How does a binder grip a surface made of lysines, a tyrosine and the polar backbone of a strand? The charges need partners, the ring offers a nonpolar face, and the backbone asks for hydrogen bonds with precise geometry. That is the problem posed by our target, a DUF721 domain-containing protein.

Here is the target: MLKHSGPKKLKSIIENYALKCMKSKLSKNEIRLILNWRSIVGEEIAECTKPKKISYAQNINSGVLHLVVTNGSKALEIQHMVSLIMEKITIFFGYKAVYGVKIKQESIDYFAV

And here is our starting binder, a 122-residue nanobody: EVQLVESGGGLVQPGGSLRLSCAASGFTFIRYLMAWYRQAPGKGRELVAGINNLGSTAYADSVKGRFTISRDNAKNTLYLQMNSLRPEDTAVYYCAAEDLYIPEDGESEDYWGQGTLVTVSS

Co-folded model of the target and the binder:
Amino acid sequence: MLKHSGPKKLKSIIENYALKCMKSKLSKNEIRLILNWRSIVGEEIAECTKPKKISYAQNINSGVLHLVVTNGSKALEIQHMVSLIMEKITIFFGYKAVYGVKIKQESIDYFAV
Amino acid sequence: EVQLVESGGGLVQPGGSLRLSCAASGFTFIRYLMAWYRQAPGKGRELVAGINNLGSTAYADSVKGRFTISRDNAKNTLYLQMNSLRPEDTAVYYCAAEDLYIPEDGESEDYWGQGTLVTVSS
Repeated sequence: MLKHSGPKKLKSIIENYALKCMKSKLSKNEIRLILNWRSIVGEEIAECTKPKKISYAQNINSGVLHLVVTNGSKALEIQHMVSLIMEKITIFFGYKAVYGVKIKQESIDYFAV
Repeated sequence: EVQLVESGGGLVQPGGSLRLSCAASGFTFIRYLMAWYRQAPGKGRELVAGINNLGSTAYADSVKGRFTISRDNAKNTLYLQMNSLRPEDTAVYYCAAEDLYIPEDGESEDYWGQGTLVTVSS
């Protein structure tokens, strides 16, 4: 394990994520979004968000991204960035893969008065 | 309290047009994704078109190019312009509102109208 087998090890990690996504029935586009999230939206957004899934209806090639905001105090700021987030996702996929973003926030830490 | 009231359904010949409206009240309209669903007899409910709170849209392949979803946030009203209607478009059309913002300990509140019947027949 102390070798220069980086590409082989990285490929195995990607394969493990793909297997988990298949068990959870995530689509190929959802897998690509999750694996590339930080590079798509940038560090600032990625630090306080997690993409969960894209809800698709039958026969529609665009969906609603389910996005968790992991810091509840940032939820309003992320809401104002929804257009930017969708634009970055569209650039990454080359088409409008999402047309809506559904935000679920974590509980606000009560000690932060 | 929350109300979604559809109107504009009716009987129309193939190739005709109809415009559906959905008047919304009792919630903050501009925070919701709005959608039209339809259910034909003996079939499941399917999404026809959706429009987010910022105006971005999506359409089912079967209606793309023929139907146009729009919203008027000042009037709290959702629209569906249906052109070049076909017999397979015959269904009850439902207005729906999907909550785009859920607090962690909150529940998703989705709302549905009663539906308006569209019949496409000669």

Every structure and effect I describe comes from a computational prediction, not a measurement. Numbering is sequential along each chain, with no antibody scheme.

At the start, the binder's CDR3 loop pairs its backbone with target I103 and Q105, while binder E98 forms a salt bridge with target K102. CDR1 and CDR2 gather around target Y99, and the framework meets target A57, N59 and I60. Each mutant is made from the best design so far and compared with it.

## Mutant 1: N52D and S56I

With N52D and S56I on the binder, predicted binding is far down. Both original residues lie against target Y99, and binder N52 hydrogen-bonds to its backbone. The mutant cannot be placed reliably. A new charge or a branched side chain may fit poorly here, but we cannot tell which.

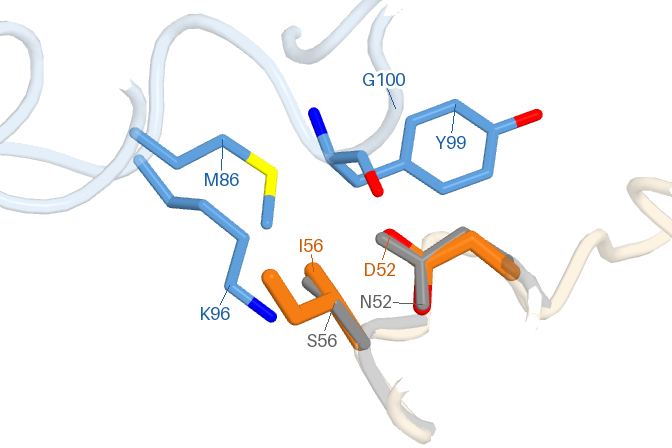
N52D and S56I are laid onto the earlier pose, with old side chains gray, new ones orange, and target M86, K96, Y99 and G100 blue. Throughout, dashed lines are the polar contacts of just the one model drawn; the text follows the consensus of the predictions, so the two can differ.

## Mutant 2: L33N and S108T

Against the starting design, the L33N and S108T mutant loses heavily on predicted affinity. Binder L33 originally touches target Y99, and binder S108 hydrogen-bonds to target K102. No dependable complex emerges, so it is only an inference that polar asparagine makes a poorer neighbor for the ring.

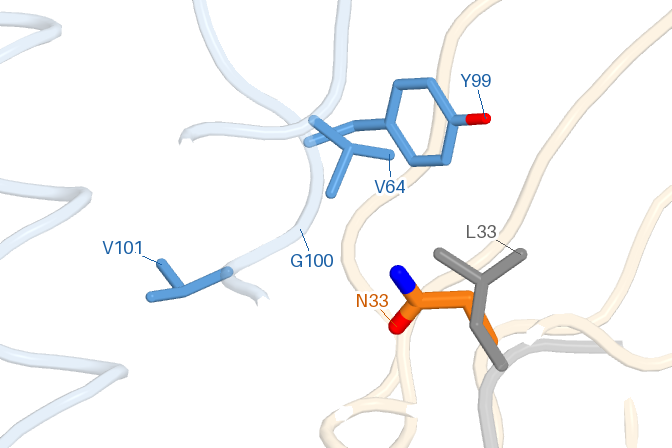
L33N is shown with target V64, Y99, G100 and V101.

## Mutant 3: I102V and E104D

The affinity predicted with I102V and E104D trails the start by a wide margin. Binder I102 rests on target K102 and K104, and binder E104 on target Q105 and S107. Each edit removes just one carbon. With the new binding arrangement uncertain, the contacts do not explain so large a drop.

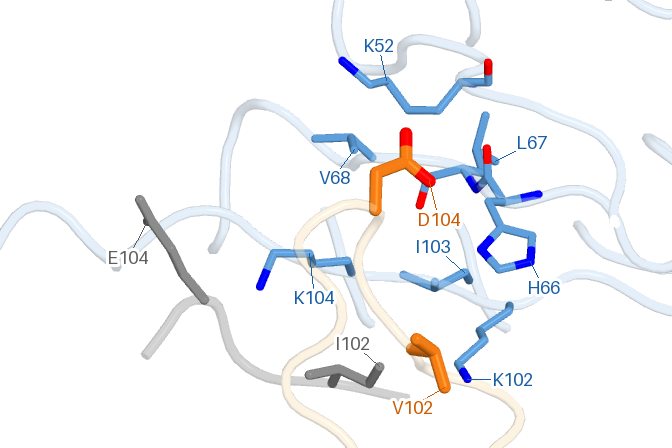
I102V and E104D are overlaid on the earlier pose, with target K102, I103 and K104.

## Mutant 4: G50L and A58Y

Together, G50L and A58Y appear highly detrimental to modelled binding. Binder G50 only grazes target Y99, while binder A58 sits against it. Both edits add considerable bulk, so crowding is plausible, though there is no trustworthy structure to confirm it.

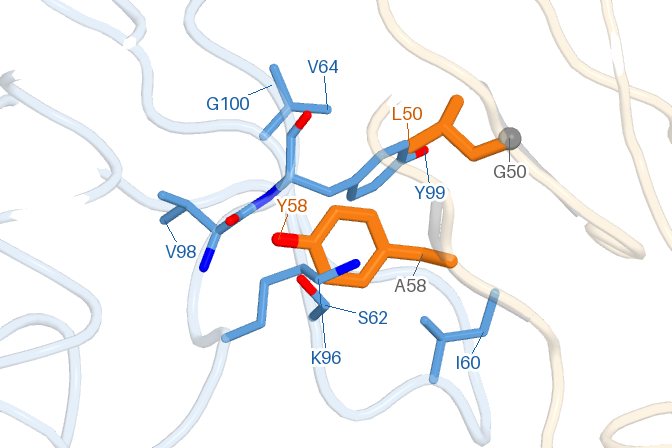
G50L and A58Y are placed on the earlier pose, with target I60, S62, V64 and Y99.

## Mutant 5: L100E and E104N

If L100E and E104N are made, the binder is expected to bind much worse. Binder L100 and E104 make backbone bonds to target I103 and Q105 respectively, and the leucine leans on target K102. Glutamate might seem a natural partner for that lysine, yet no convincing complex forms. Perhaps moving the negative charge along the loop disturbs the pairing.

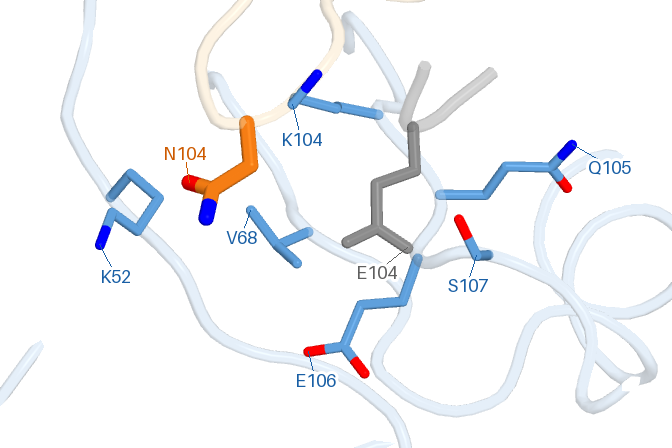
E104N is superimposed on the earlier pose, near target K104, Q105 and S107.

## Mutant 6: R31T and S56I

The R31T and S56I mutant loses a great deal of predicted affinity, and its position on the target is unresolved. Binder R31 only brushes target Q79, whereas binder S56 lies against target Y99. S56I now features in two large losses, which casts suspicion on it without isolating it.

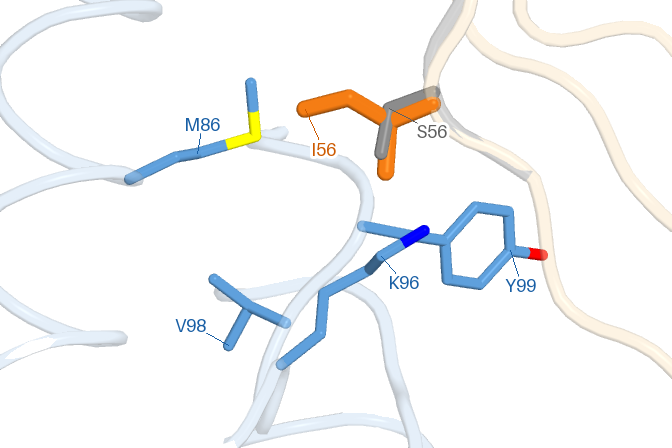
S56I is set on the earlier pose, with target M86, K96 and Y99.

## Mutant 7: S108D and D110E

With S108D and D110E, predicted binding is up. At binder position 108, a hydrogen bond to target K102 becomes a salt bridge. Binder D110 hardly reaches that lysine, and E110 has no stable target contact. The new charge pair is the likelier cause, although the edits arrive together. We carry both forward.

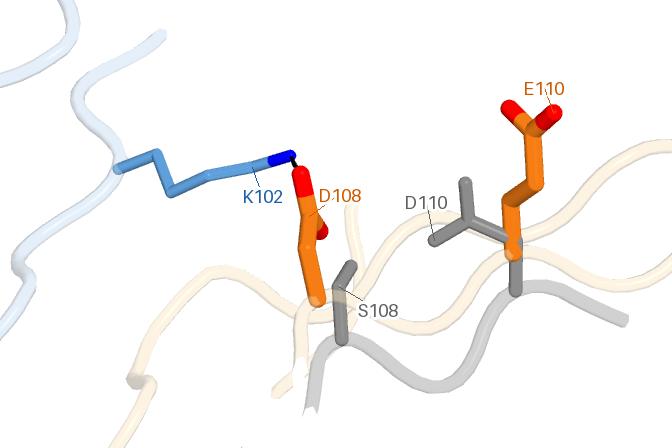
S108D and D110E are shown with target K102.

## Mutant 8: L54R and L100Y

Against this new best design, the L54R and L100Y mutant loses badly on computed affinity. The binder's leucines contact target V82 and K102 respectively, and their replacements yield no reliable complex. A charge beside valine could be costly, as could a large ring beside the paired strand.

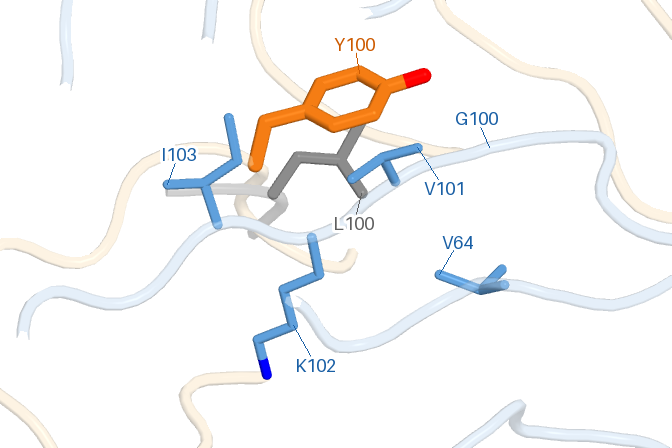
L100Y appears with target V101, K102 and I103.

## Mutant 9: Y101F and I102V

The modelled affinity with Y101F and I102V falls far short of the best design so far. Binder F101 touches target Q79 and I103, as the tyrosine does. Binder V102 keeps its backbone bonds and its contact with target K104, but lets go of target K102. The missing hydroxyl may matter, but these modest changes do not account for the size of the loss.

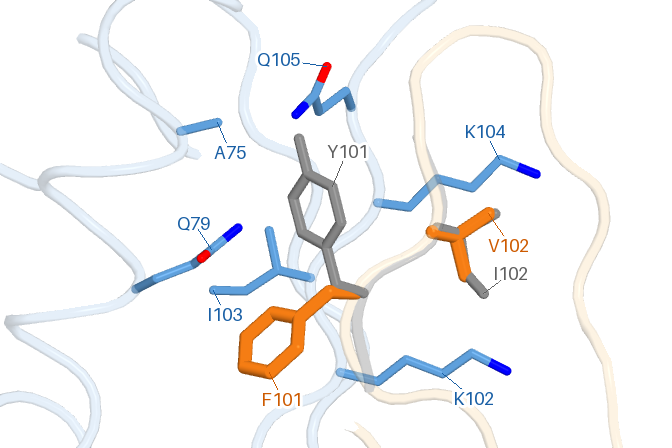
Y101F and I102V are shown with target A75, Q79 and K102 through Q105.

## Mutant 10: S56L and T57D

S56L with T57D appears very harmful to predicted binding, leaving no credible placement. Beforehand, binder S56 contacts target Y99, and the backbone of binder T57 bonds to target K96. Again a larger, nonpolar residue at binder position 56 accompanies a loss, suggesting limited room, though the aspartate may contribute.

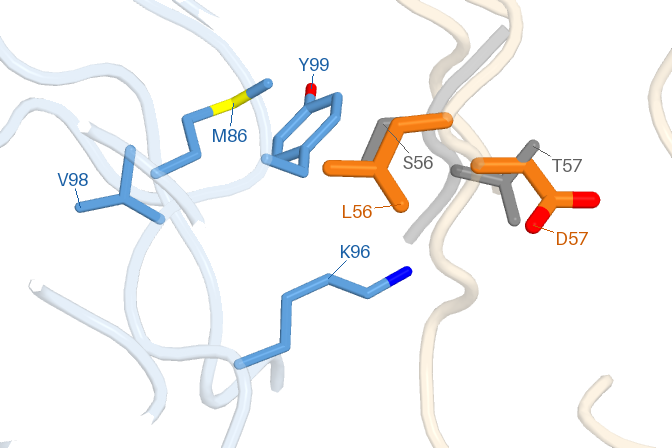
S56L and T57D are laid over the earlier pose, near target K96 and Y99.

## Mutant 11: D99L and I102V

Make D99L and I102V, and the binder is predicted to bind better. Binder residue 99 only skims target K102 before and after. Binder V102 retains its backbone bonds, although it and binder L100 lose their packing against that lysine. Elsewhere, binder S56 gains a hydrogen bond to the backbone of target Y99, and binder Y101 reaches target A75.

Since I102V also appears in two losing mutants, I suspect the leucine helps, perhaps by reshaping the loop. Both edits join the best design so far.

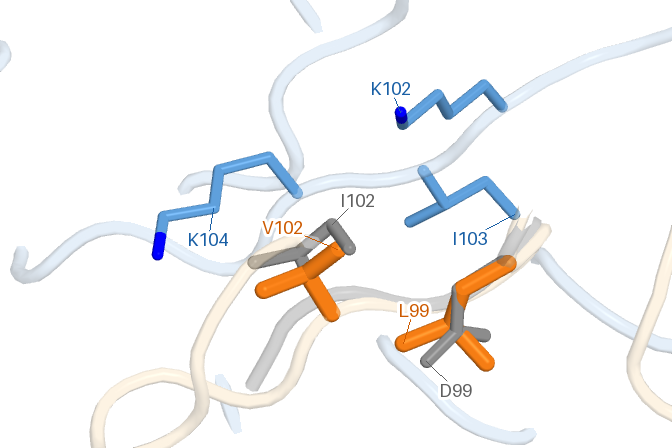
D99L and I102V appear with target K102, I103 and K104.

## Mutant 12: A58G and Y59S

The A58G and Y59S mutant loses affinity in the prediction. Without its methyl group, binder residue 58 merely brushes target Y99. Binder residue 59 stays marginal to target I60. New contacts from binder L33 to target V64 and from binder L99 to target K102 apparently do not compensate for looser packing at the tyrosine.

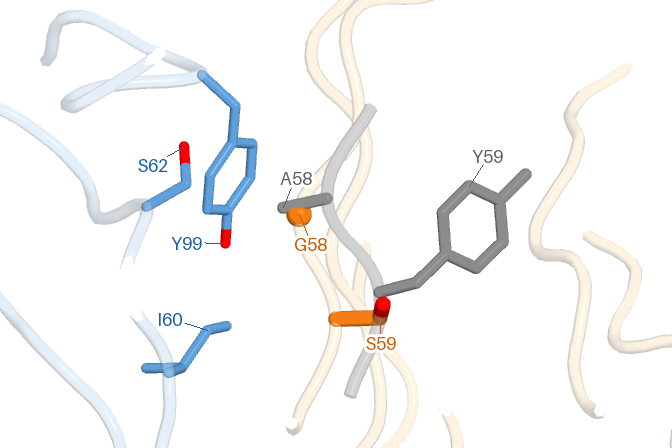
A58G and Y59S are shown with target I60, S62 and Y99.

## Mutant 13: G50W and L100W

With G50W and L100W, computed binding is sharply down, and the complex is poorly defined. Binder G50 lies close to target Y99, and binder L100 pairs its backbone with target I103. Tryptophan, the largest side chain, may simply not fit at one or both sites.

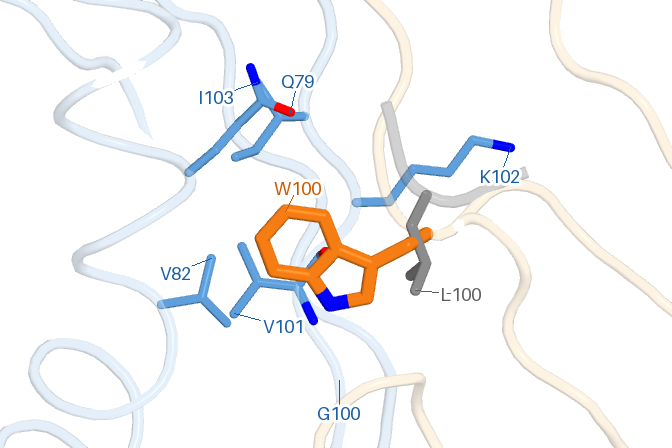
L100W is overlaid on the earlier pose, with target Q79, V82 and G100 through I103.

## Mutant 14: V102I and D105G

Against the best design so far, the V102I and D105G mutant wins on predicted affinity. The restored isoleucine makes the same contacts as valine, and binder residue 105 has no lasting contact in either form. Next door, however, binder E104 gains a hydrogen bond to the backbone of target S107. Glycine's flexibility may allow that, though we cannot separate the edits. We keep both.

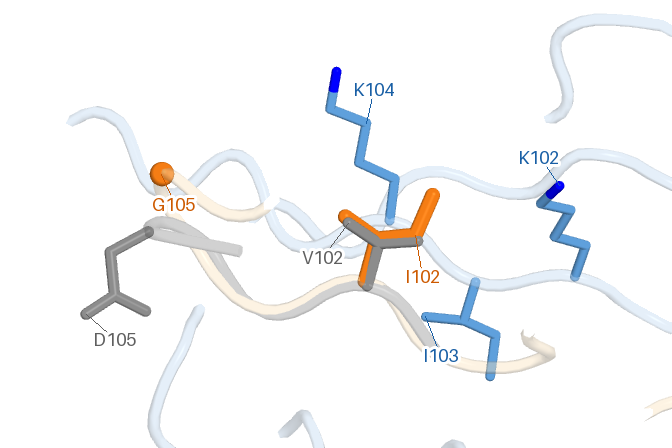
V102I and D105G appear with target K102, I103 and K104.

## Mutant 15: I102V and E104R

The affinity expected from I102V and E104R lags far behind the best design so far. Valine preserves the contacts at binder position 102. Binder R104 still touches target Q105, but loses the glutamate's packing and hydrogen bonds with target S107. That points toward the arginine, whose side chain cannot accept hydrogen bonds as a carboxylate does.

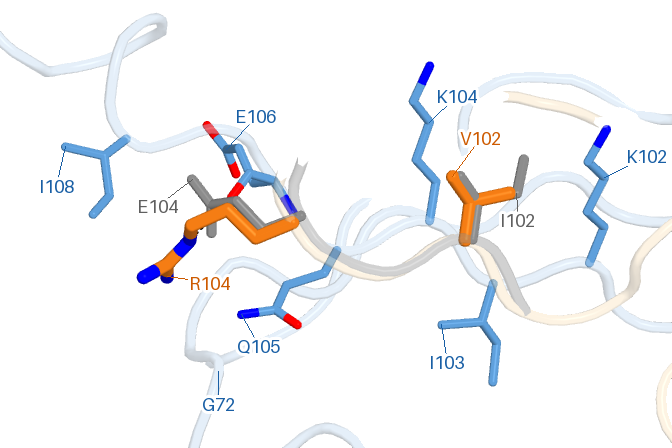
I102V and E104R are shown along target K102 through E106.

## Mutant 16: N52S and E104D

N52S with E104D appears inconsequential for predicted binding. Binder S52 gives up the hydrogen bond and close packing with target Y99. Binder D104 keeps its packing and a hydrogen bond to target S107, though not the bond to its backbone, and binder L100 regains contact with target K102. So neither original side chain seems indispensable here. We take neither edit forward.

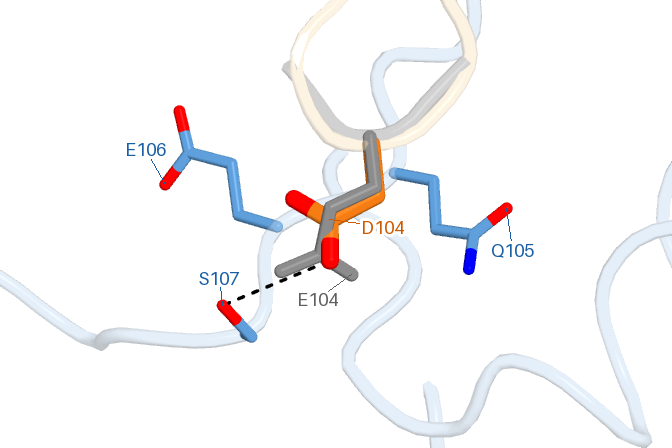
E104D appears with target Q105, E106 and S107.

## Mutant 17: N52F and T57Y

If N52F and T57Y are made, the binder is expected to bind worse. Binder F52 trades the contacts with target Y99 for packing on target V82, M86, G100 and V101. Binder Y57 keeps its backbone bond to target K96, while binder E104 loses packing on target S107. The added rings may shift the binder enough to outweigh the new contacts.

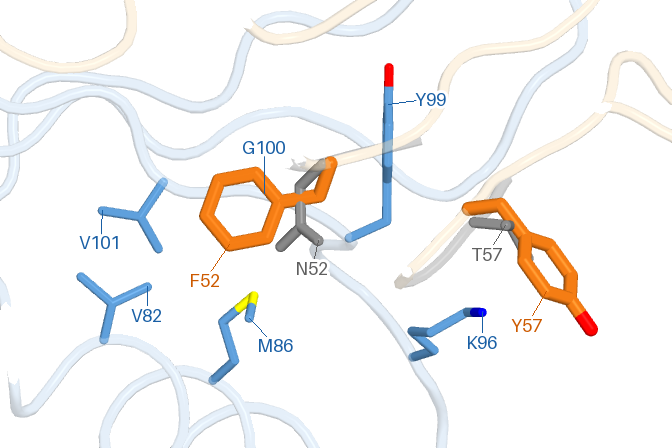
N52F and T57Y are shown with target V82, M86, K96 and Y99 through V101.

## Mutant 18: L99F and L100R

The L99F and L100R mutant suffers a large loss of modelled affinity and finds no clear binding position. Binder L99 scarcely meets target K102, while binder L100 bonds to the backbone of target I103. Arginine brings bulk and positive charge near the lysine, which could upset that pairing, though the phenylalanine may share the blame.

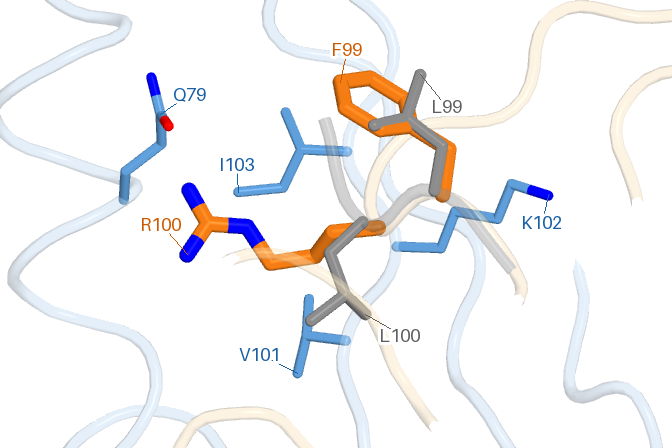
L99F and L100R are placed on the earlier pose, with target Q79, K102 and I103.

## Mutant 19: I102T and D108S

With I102T and D108S, predicted binding is down. Binder T102 keeps the isoleucine's contacts, but binder S108 loses the salt bridge to target K102 and has no steady partner. Binder N52, E98 and E104 also shed contacts with target Y99, K102 and S107 respectively. This fits a useful role for the charge pair, without clearing the threonine.

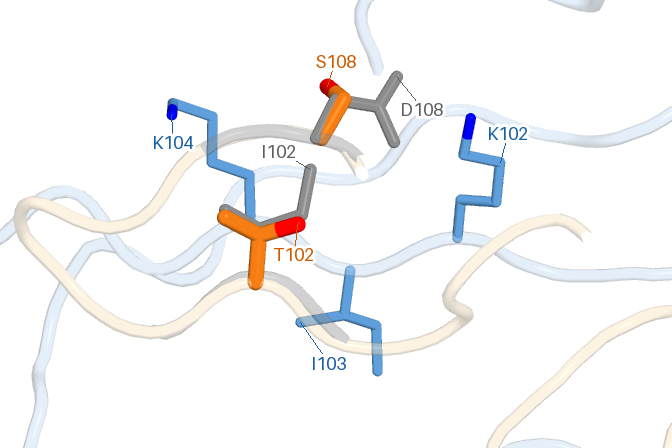
I102T and D108S appear with target K102, I103 and K104.

## The final design and what the target wants

The best design overall is mutant 14, predicted to bind far better than the start. It carries D99L, D105G, S108D and D110E, with isoleucine back at position 102.

Here is its sequence: EVQLVESGGGLVQPGGSLRLSCAASGFTFIRYLMAWYRQAPGKGRELVAGINNLGSTAYADSVKGRFTISRDNAKNTLYLQMNSLRPEDTAVYYCAAELLYIPEGGEDEEYWGQGTLVTVSS

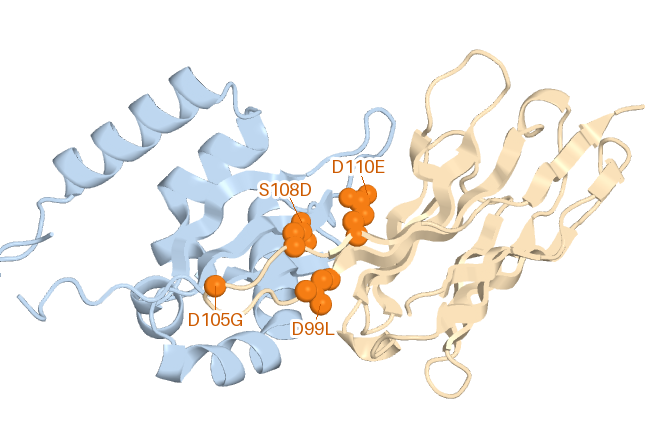
The whole final complex has the target pale blue, the binder pale orange, and the side chains that differ from the start as orange spheres.

So what do the predictions favor? Because the edits come in pairs, these preferences are inferences. First comes a CDR3 that lies along the target strand, with binder positions 100 and 102 bonding to the backbone of target I103 and Q105. Leucine is favored at 100, where every charged or aromatic replacement accompanies a large loss. Binder Y101 covers target A75, Q79 and I103, and position 102 suits isoleucine, with valine workable in some settings.

Next, the predictions favor well-placed acids: binder E98 and D108 for target K102, and glutamate, or sometimes aspartate, at binder 104 for target S107. Negative charge is not needed everywhere, since improved designs drop it at binder 99 and 105.

Finally, they favor a close fit around target Y99, with nonpolar L33 and compact G50, N52, S56 and A58 on the binder, while framework L47, A60 and D61 hold the target loop around I60. They advise against adding bulk at binder 50, 56 or 58, stripping the methyl from 58, or putting arginine at 100 or 104.